# Reading a nanobody interface with a MerR-type domain

The starting design is a nanobody (VHH) modelled against an HTH merR-type domain-containing protein from Microbacteriaceae, possibly just one domain of that protein.

Target sequence: MRIGEVSRRSGVSARSLRYYEQLGLISSERESNGYRRYDDVAVERAIVIQLLFGMDFPREIVTSVLACTGDAPAEAHDALAEQLTRVREDLSARIATLTATRRSIDEFLAERAA

Starting nanobody: QVQLQESGGGLVQAGGSLRLSCAASGTISSINVTGWYRQAPGKEREFVATISRSGSTNYADSVKGRFTISRDNAKNTVYLQMNSLKPEDTAVYYCAVSELSKKSFFGYTRYWGQGTQVTVSS

Folding the sequences together gives this model.
């Protein structure tokens, strides 16, 4: 299928699809007429890429997720798990900081009400 | 599981406006994209606009500048504001939610609404 059909089916704009291809996250094959052809996997990959970027996941995580599709080797899954573990640790640290900040505000507000 | 309720379709004259609503119920992953698709008679269903949970939007070229997608997270509702409507916008409009697979980070599930008819008369 051509880029217009991938866009129509995935819900990803043609500009974004070209960007994803530029990043190496999706691929195409050239036809004899010079036009690019994408397979059905391109639609599914584009949707997953859009979902992950929509949550501000970095490109490295998106690449690792795509490496785990299909009959991926254990090394791809181990790499993804390691990266997600680091992201989880970073998120936990940020949550702890935000929680402490909210507690300080709660204490201030409670003191004023007394 | 996930249920989608569209509303706001109808008949409007060219140049007019409509606002579509899509209310979602059920359990949806926090990693999701909601969008509008449309299908005109004799044509395949096509992407119109999508919005991520963080608010990032995408539009089909044919509607860019005329349509605006937005979301109200408190109401679990996504809206499509359709301005400067043209007869070629006539279609059944479907709401869809795509969520990252709950079993893995490697796939997705897409849920569809029943559709709402938009008819633009010349």
């Amino acid at each position: 299928m051509r880029i217009g059909e991938v866009s129509r089916r995935s819900g990803v704009s043609a500009r974004s699809l070209r960007y994803y291809e530029q990043l190496g996250l999706i691929s195409s094959e050239r036809e004899s007429n010079g036009y690019r052809r994408y397979d059905d996997v391109a639609v599914e990959r584009a949707i997953v890429i859009q979902l992950l970027f929509g949550m501000d996941f970095p490109r490295e995580i998106v690449t690792s997720v795509l490496a785990c599709t299909g009959d991926a080797p254990a090394e791809a899954h181990d790499a993804l798990a390691e990266q997600l573990t680091r992201v989880r640790e970073d998120l936990s640290a940020r949550i702890a900081t935000l929680t402490a900040t909210r507690r300080s505000i709660d204490e201030f507000l409670a003191e004023r009400a007394a | 599981q996930v249920q989608l309720q569209e509303s706001g379709g109808g008949l409007v004259q060219a140049g007019g406006s409509l606002r579509l609503s899509c209310a979602a119920s059920g359990t949806i992953s926090s990693i999701n994209v909601t969008g509008w698709y449309r299908q005109a008679p004799g044509k395949e269903r096509e992407f119109v606009a999508t919005i991520s949970r963080s608010g990032s939007t995408n539009y089909a070229d044919s509607v860019k500048g005329r349509f605006t997608i937005s979301r109200d997270n408190a109401k679990n509702t996504v809206y499509l504001q359709m301005n400067s409507l043209k007869p070629e916008d006539t279609a059944v409009y479907y709401c869809a939610v795509s969520e990252l697979s709950k079993k893995s980070f490697f796939g997705y599930t897409r849920y569809w609404g029943q559709g709402t008819q938009v008819t633009v008369s010349s």

The structures are computed, so every effect on binding is a prediction and none is a measurement. Residues are numbered sequentially along each chain, without an antibody numbering scheme.

The nanobody uses its framework and all three CDR loops. Framework F47 lies across target R8, G11 and S13, while T50 and N58 of CDR2 make hydrogen bonds nearby. In CDR1, I31 and V33 meet the area around target L51. From CDR3, F105 rests among hydrophobic side chains, F106 and Y108 cover neighboring surface, and R110 reaches the target backbone at R9 and S10.

Every swap is in the nanobody. Each mutant is compared with the parent sequence, the best design so far, and replaces it only if the calculation favors the mutant.

## CDR3 and its partners in CDR1 and CDR2

What follows from F106H and R110Q, both in CDR3?

Result: The mutant is a poorer predicted binder. H106 hydrogen-bonds to the backbone of target C68 and stays against T69, but loses the phenylalanine's contact with H77. Q110 only grazes target I47 and lacks the arginine's bonds to the R9 and S10 backbone. Nanobody F47 and T50 also lose backbone bonds, so the shorter, neutral glutamine may loosen that whole side.

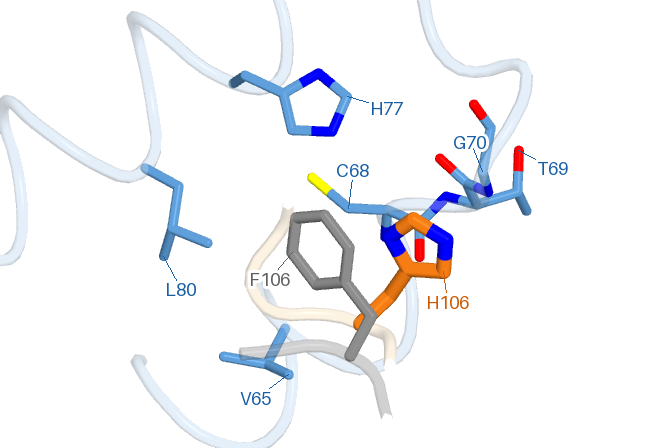
F106H near target C68, T69 and H77, with the old side chain gray, the new one orange and target residues blue. Here and below, any dashes link polar atoms that lie close in one sampled model; the discussion ignores those that don't recur across predictions.

How does I31M in CDR1 fare alongside F106Y?

Result: The calculation has no real preference. M31 keeps target M55 but gives up L51 and F57. Y106, still aromatic, holds C68 and T69 and exchanges H77 for V65. Both positions appear to have some latitude.

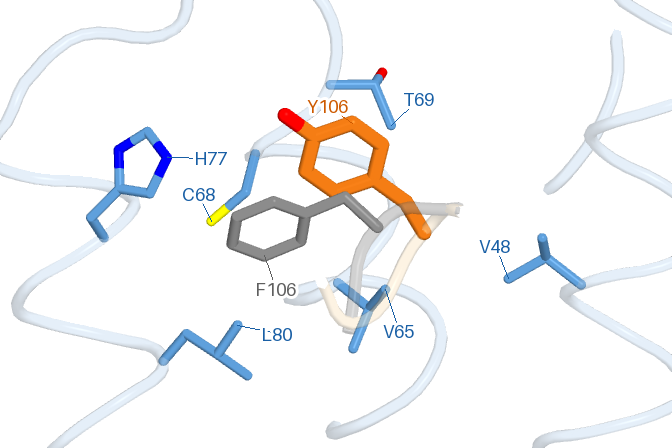
F106Y beside target V65, C68, T69 and H77.

And if I31M comes with F106V and R110S?

Result: Binding becomes far less likely, by the model, and no reliable pose emerges. Since M31 was tolerated before, suspicion falls on CDR3. Valine offers less surface to target C68 and T69, and serine is probably too short to reach the backbone that R110 binds.

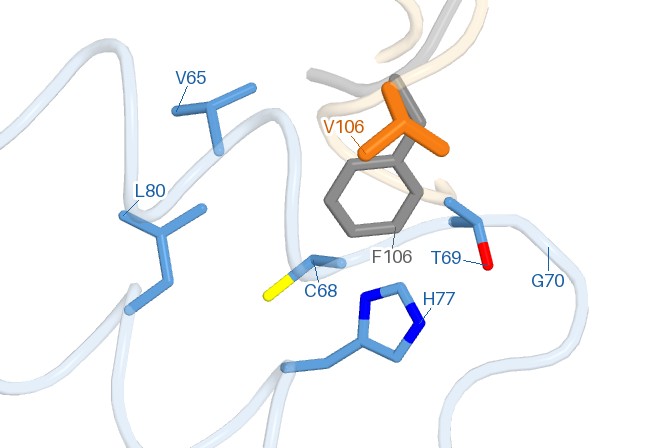
F106V with target C68, T69 and H77.

What do V33L in CDR1 and S52N and N58L in CDR2 do together?

Result: The calculation strongly disfavors them and cannot settle on a pose. In the parent sequence, V33 touches target Q50 and L51, S52 touches G54, and N58 hydrogen-bonds to S13 and S16. Leucine's side chain cannot make those bonds, a plausible cost, though the three swaps cannot be separated.

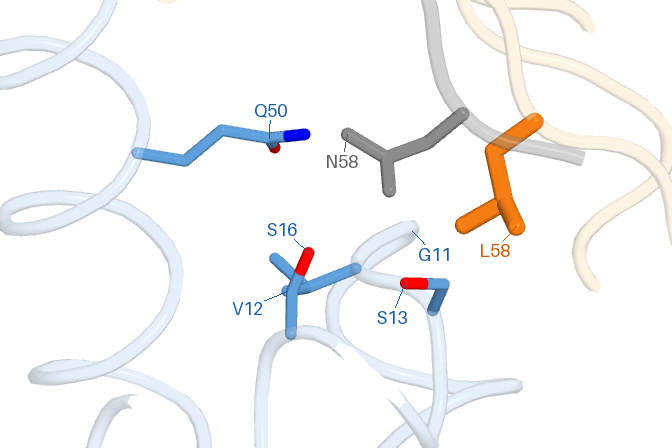
N58L next to target S13 and S16.

What happens with T50W and S52G in CDR2?

Result: The modelled interface deteriorates sharply, leaving no dependable placement. T50 fits against target G11, bonding to its backbone and to Q50. Tryptophan probably crowds this close approach, while glycine removes the side chain beside target G54.

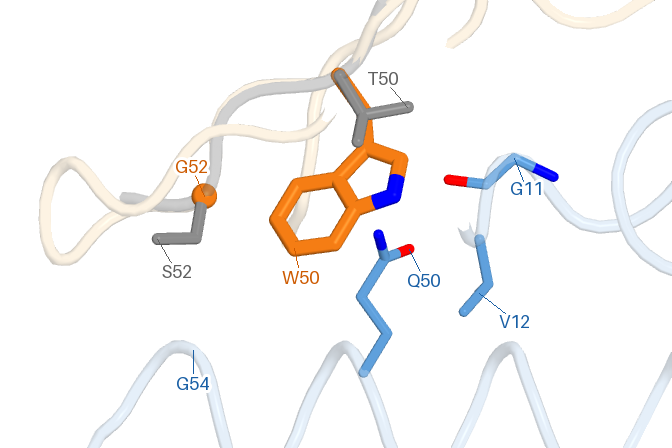
T50W and S52G laid onto the parent's pose, near target G11, Q50 and G54.

How does the model treat S54T in CDR2 with R110W in CDR3?

Result: It rates this mutant less likely to bind, and the pose is uncertain. Threonine retains the hydroxyl that could bond to the backbone of target G54, as serine does. Tryptophan is the bigger departure, putting a rigid ring where a flexible, charged chain reaches target R9 and S10.

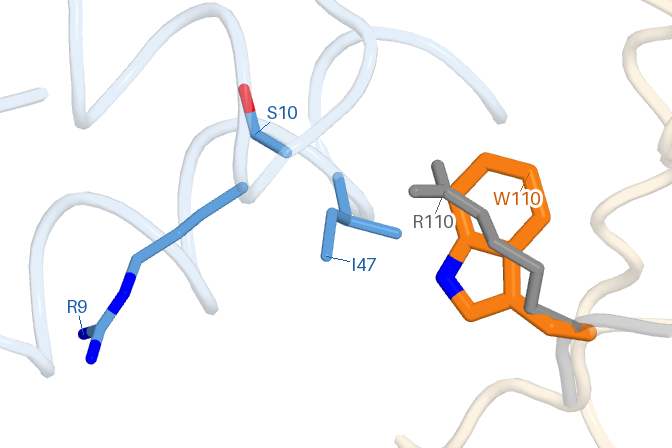
R110W beside target R9, S10 and I47.

What about Y59M in CDR2 with R110N?

Result: This pair is disfavored by the calculation, with no trustworthy pose. Y59 only skims target S13, so it has little direct contact to lose. Asparagine is polar but much shorter than arginine, which suggests that position 110 needs reach as well as hydrogen-bond donors.

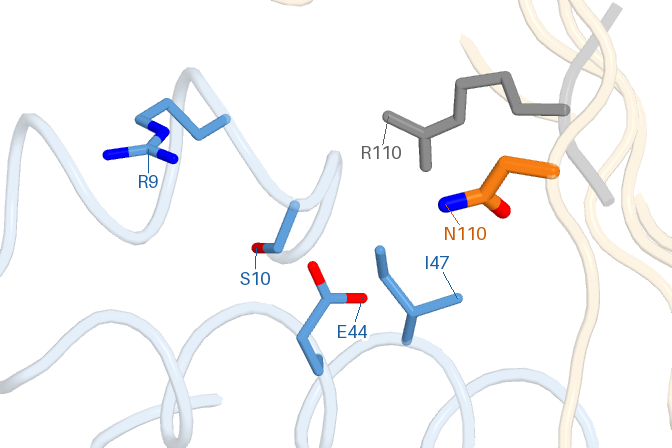
R110N among target R9, S10, E44 and I47.

Where do V33L in CDR1 and F105M in CDR3 lead?

Result: They give a poorer predicted binder. L33 meets target Q50 and L51 just as valine does. M105 retains F57, V65 and L84 but misses L52, so a flexible chain may fill this hydrophobic site less well than a ring. Elsewhere, nanobody N58 loses its bond to target S16.

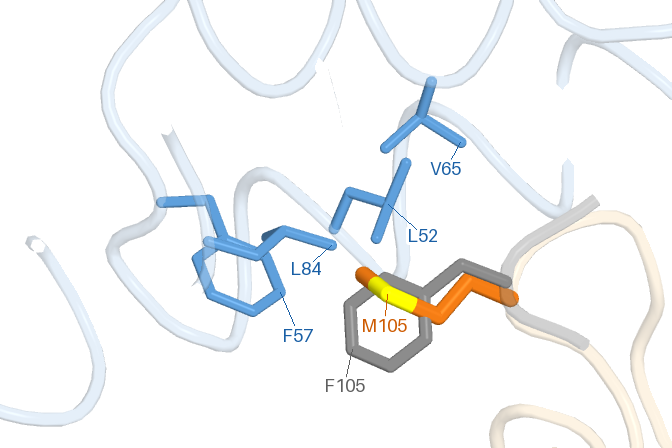
F105M among target L52, F57, V65 and L84.

What is the effect of F105I and G107L within CDR3?

Result: The modelled interface deteriorates. Of the phenylalanine's partners, I105 keeps only a faint touch on target V65. L107 finds no consistent partner, whereas glycine lightly touches target V48. Nanobody F47 and T50 lose backbone bonds too. Hydrophobicity alone seems insufficient at 105 without the right length and shape.

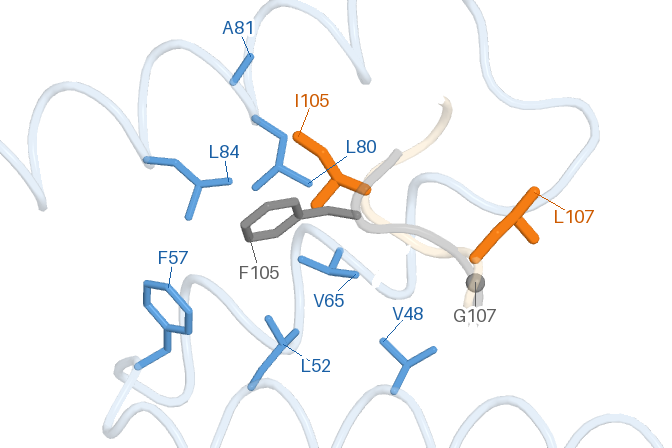
F105I and G107L near target V48, L52, F57, V65 and L84.

## CDR1 and the surface around target Q50 and L51

How do I31W in CDR1 and R110S in CDR3 compare with the parent sequence?

Result: The mutant is a much poorer predicted binder, without a convincing pose. Tryptophan may be too bulky for isoleucine's place against target L51, M55 and F57. However, losing R110's backbone bonds could also account for the decline.

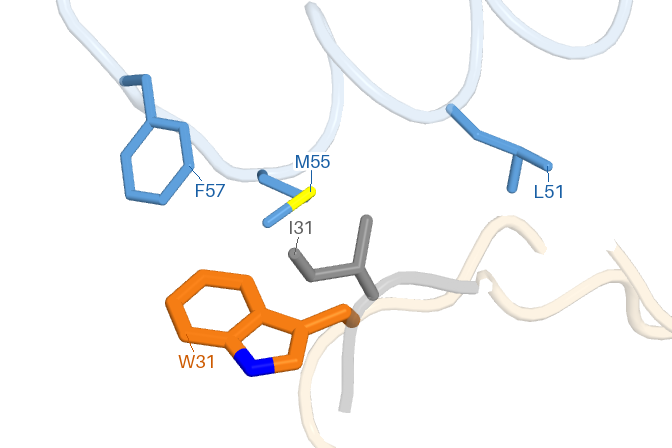
I31W with target L51, M55 and F57.

What comes of V33T in CDR1 and S52Y in CDR2?

Result: The model finds binding less likely. Y52 lies against target Q50 and hydrogen-bonds to it, but T33 retreats to marginal contact with Q50 and L51. Nanobody I31 loses target L51 and F57, and F47 loses its backbone bond with R8. The large ring may gain its contact by displacing its neighbors.

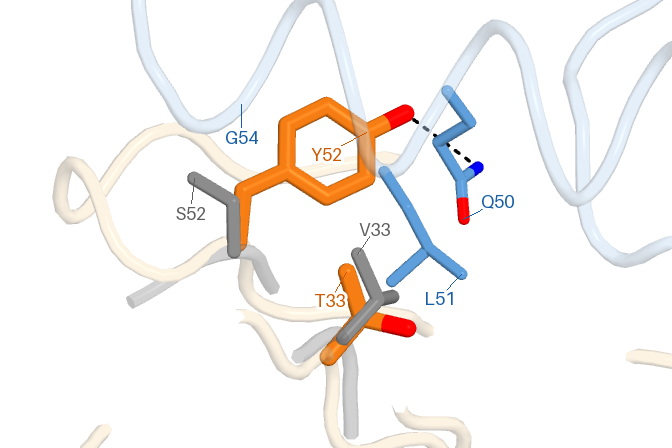
V33T and S52Y beside target Q50, L51 and G54.

What if I31P in CDR1 joins F106T and Y108F in CDR3?

Result: Predicted binding is about the same. P31 keeps only target M55, and T106 meets V65 and T69 in place of the ring's C68, T69 and H77. F108 touches target E44 and I47 as tyrosine does, suggesting the hydroxyl is dispensable. Even the loss of T50's hydrogen bonds brings no net penalty.

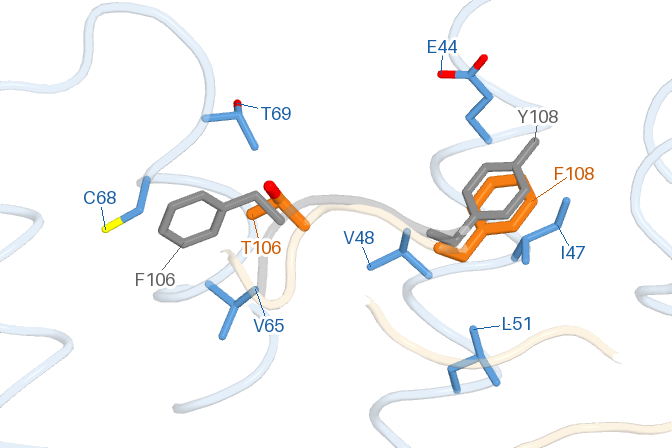
F106T and Y108F near target E44, I47, V65 and T69.

How does CDR3 respond to G107R and Y108T?

Result: The modelled interface holds level. R107 merely brushes target E44, despite their opposite charges, replacing glycine's faint contact with V48. T108 rests against target I47 and V48 and bonds to E44 through its own backbone, which may make up for the missing ring.

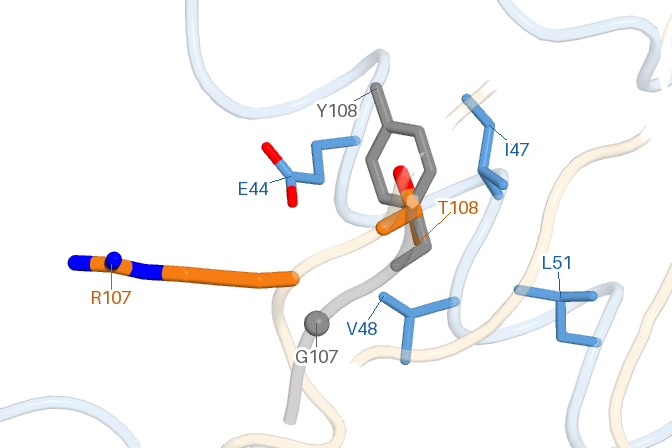
G107R and Y108T with target E44, I47 and V48.

What do the adjacent CDR1 swaps N32M and V33G produce?

Result: The mutant is heavily disfavored by the calculation, and its placement is unresolved. N32 has only slight contact with target L51, whereas V33 sits against both Q50 and L51. Glycine removes that side chain and may make the loop more mobile.

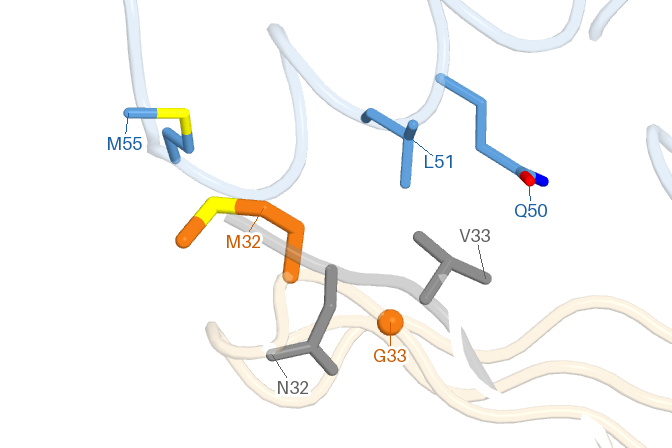
N32M and V33G near target Q50, L51 and M55.

How does I31F in CDR1 fare with T50L in CDR2?

Result: By the model, it is far less likely to bind, and no credible pose appears. Phenylalanine adds bulk at target L51, M55 and F57. Leucine enlarges the side chain beside target G11 and removes its hydroxyl. Either could be responsible, though this echoes the outcome with T50W.

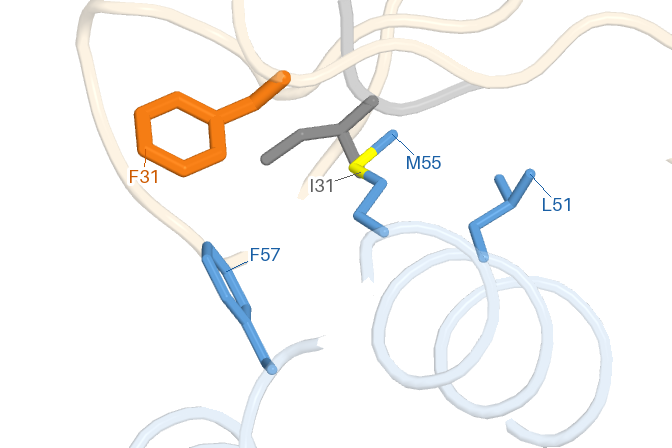
I31F beside target L51, M55 and F57.

## CDR2 and the neighboring loops

What happens when V33N in CDR1 accompanies N58D in CDR2?

Result: The modelled interface improves, and this mutant becomes the parent sequence. N33 stays against target L51 and hydrogen-bonds to Q50, while T50 gives up its own bond to Q50. D58 keeps the bonds to target S13 and S16 and adds one to the S13 backbone. A carboxylate plausibly suits this cluster of hydroxyl and backbone donors, although either swap may supply the gain.

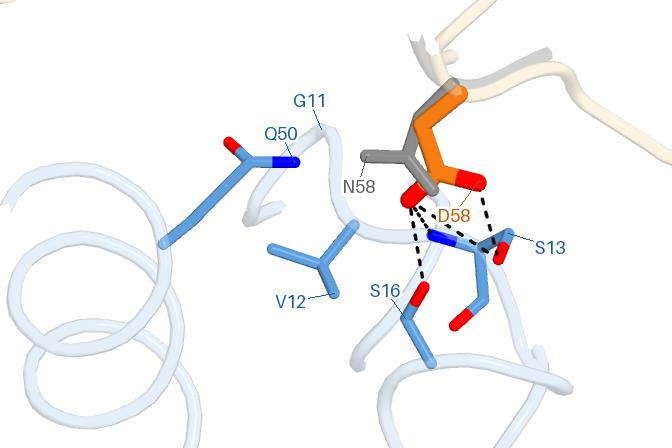
N58D with target G11, V12, S13 and S16.

What do S52T in CDR2 and F106L and Y108F in CDR3 change?

Result: The mutant is a better predicted binder and is carried forward. T52 rests against target Q50 and G54, where the parent's serine only skims G54, so the extra methyl may fill a small gap. L106 meets target V65 and T69 instead of the parent's V65, C68, H77 and L80. F108 preserves contact with target E44 and I47.

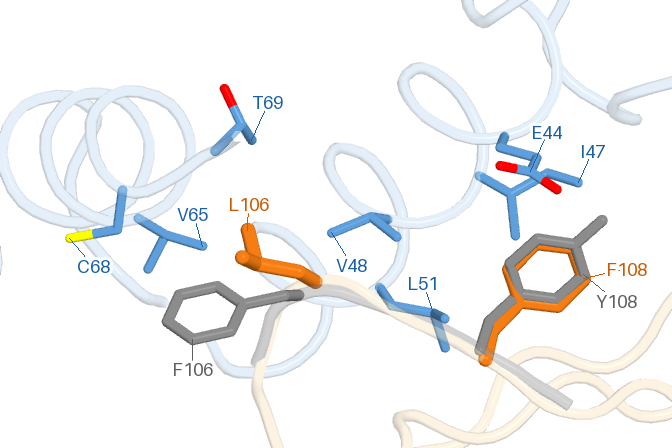
F106L and Y108F near target E44, I47, V65 and T69.

What follows from S29F in CDR1 and S98T in CDR3?

Result: The calculation favors this mutant, making it the parent sequence. The swapped residues' contacts do not explain why: position 29 has no stable partner before or after, and T98 touches target L51 as serine does. The effect may be indirect. Nanobody R53, L106 and F108 gain target G54, L66 and V48, respectively, although other contacts disappear, including N33's bond to Q50.

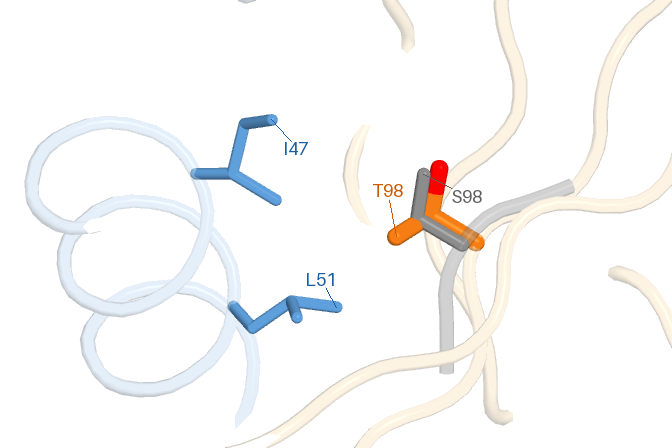
S98T beside target I47 and L51.

What if L106F and F108Y restore the original CDR3 aromatics?

Result: The mutant is about as likely to bind, by the model, so the parent sequence stays. F106 trades target L66 for C68, and Y108 keeps E44 and I47 but loses V48 and L51. This hints that S52T mattered in the earlier triple swap, though the background has since changed.

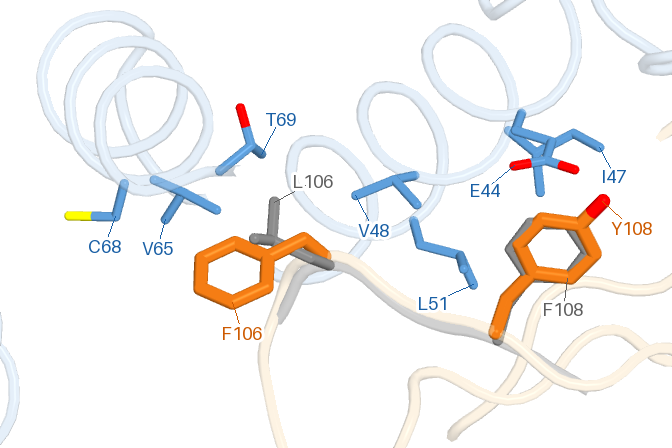
L106F and F108Y among target E44, I47, V65, C68 and T69.

## What this target wants from a binder

The best design carries S29F, V33N, S52T, N58D, S98T, F106L and Y108F. It is a far better predicted binder than the start, with a moderately confident modelled interface.

Final nanobody: QVQLQESGGGLVQAGGSLRLSCAASGTIFSINNTGWYRQAPGKEREFVATITRSGSTDYADSVKGRFTISRDNAKNTVYLQMNSLKPEDTAVYYCAVTELSKKSFLGFTRYWGQGTQVTVSS

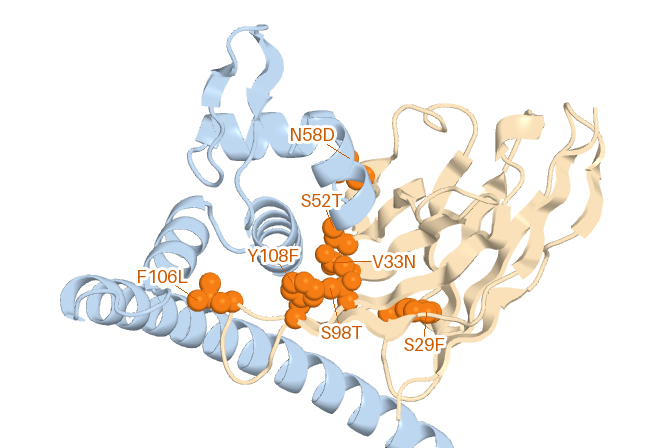
The whole final complex, with the target pale blue, the nanobody pale orange and side chains that differ from the start as orange spheres.

The predictions favor keeping nanobody F105 against target L52, F57, V65 and L84, and the long, charged R110 at the S10 backbone. Every mutant replacing either is disfavored, though each also carries other swaps. Framework F47, never varied, covers target S7, R8 and the G11 to S13 loop.

In CDR2, the predictions favor compact polar side chains: threonine at 50 beside target G11, threonine at 52 beside Q50, and aspartate at 58 for S13 and S16. Around target L51, the favored design places N33, T98, L100 and F108. Positions 106 and 108 accept several shapes, and 31 tolerates methionine or proline.

The calculations argue against bulk at 50, large aromatics at 31 or 52, glycine at 33, leucine at 58 and aliphatic substitutes at 105. Because the swaps always come in combination, these preferences remain inferences.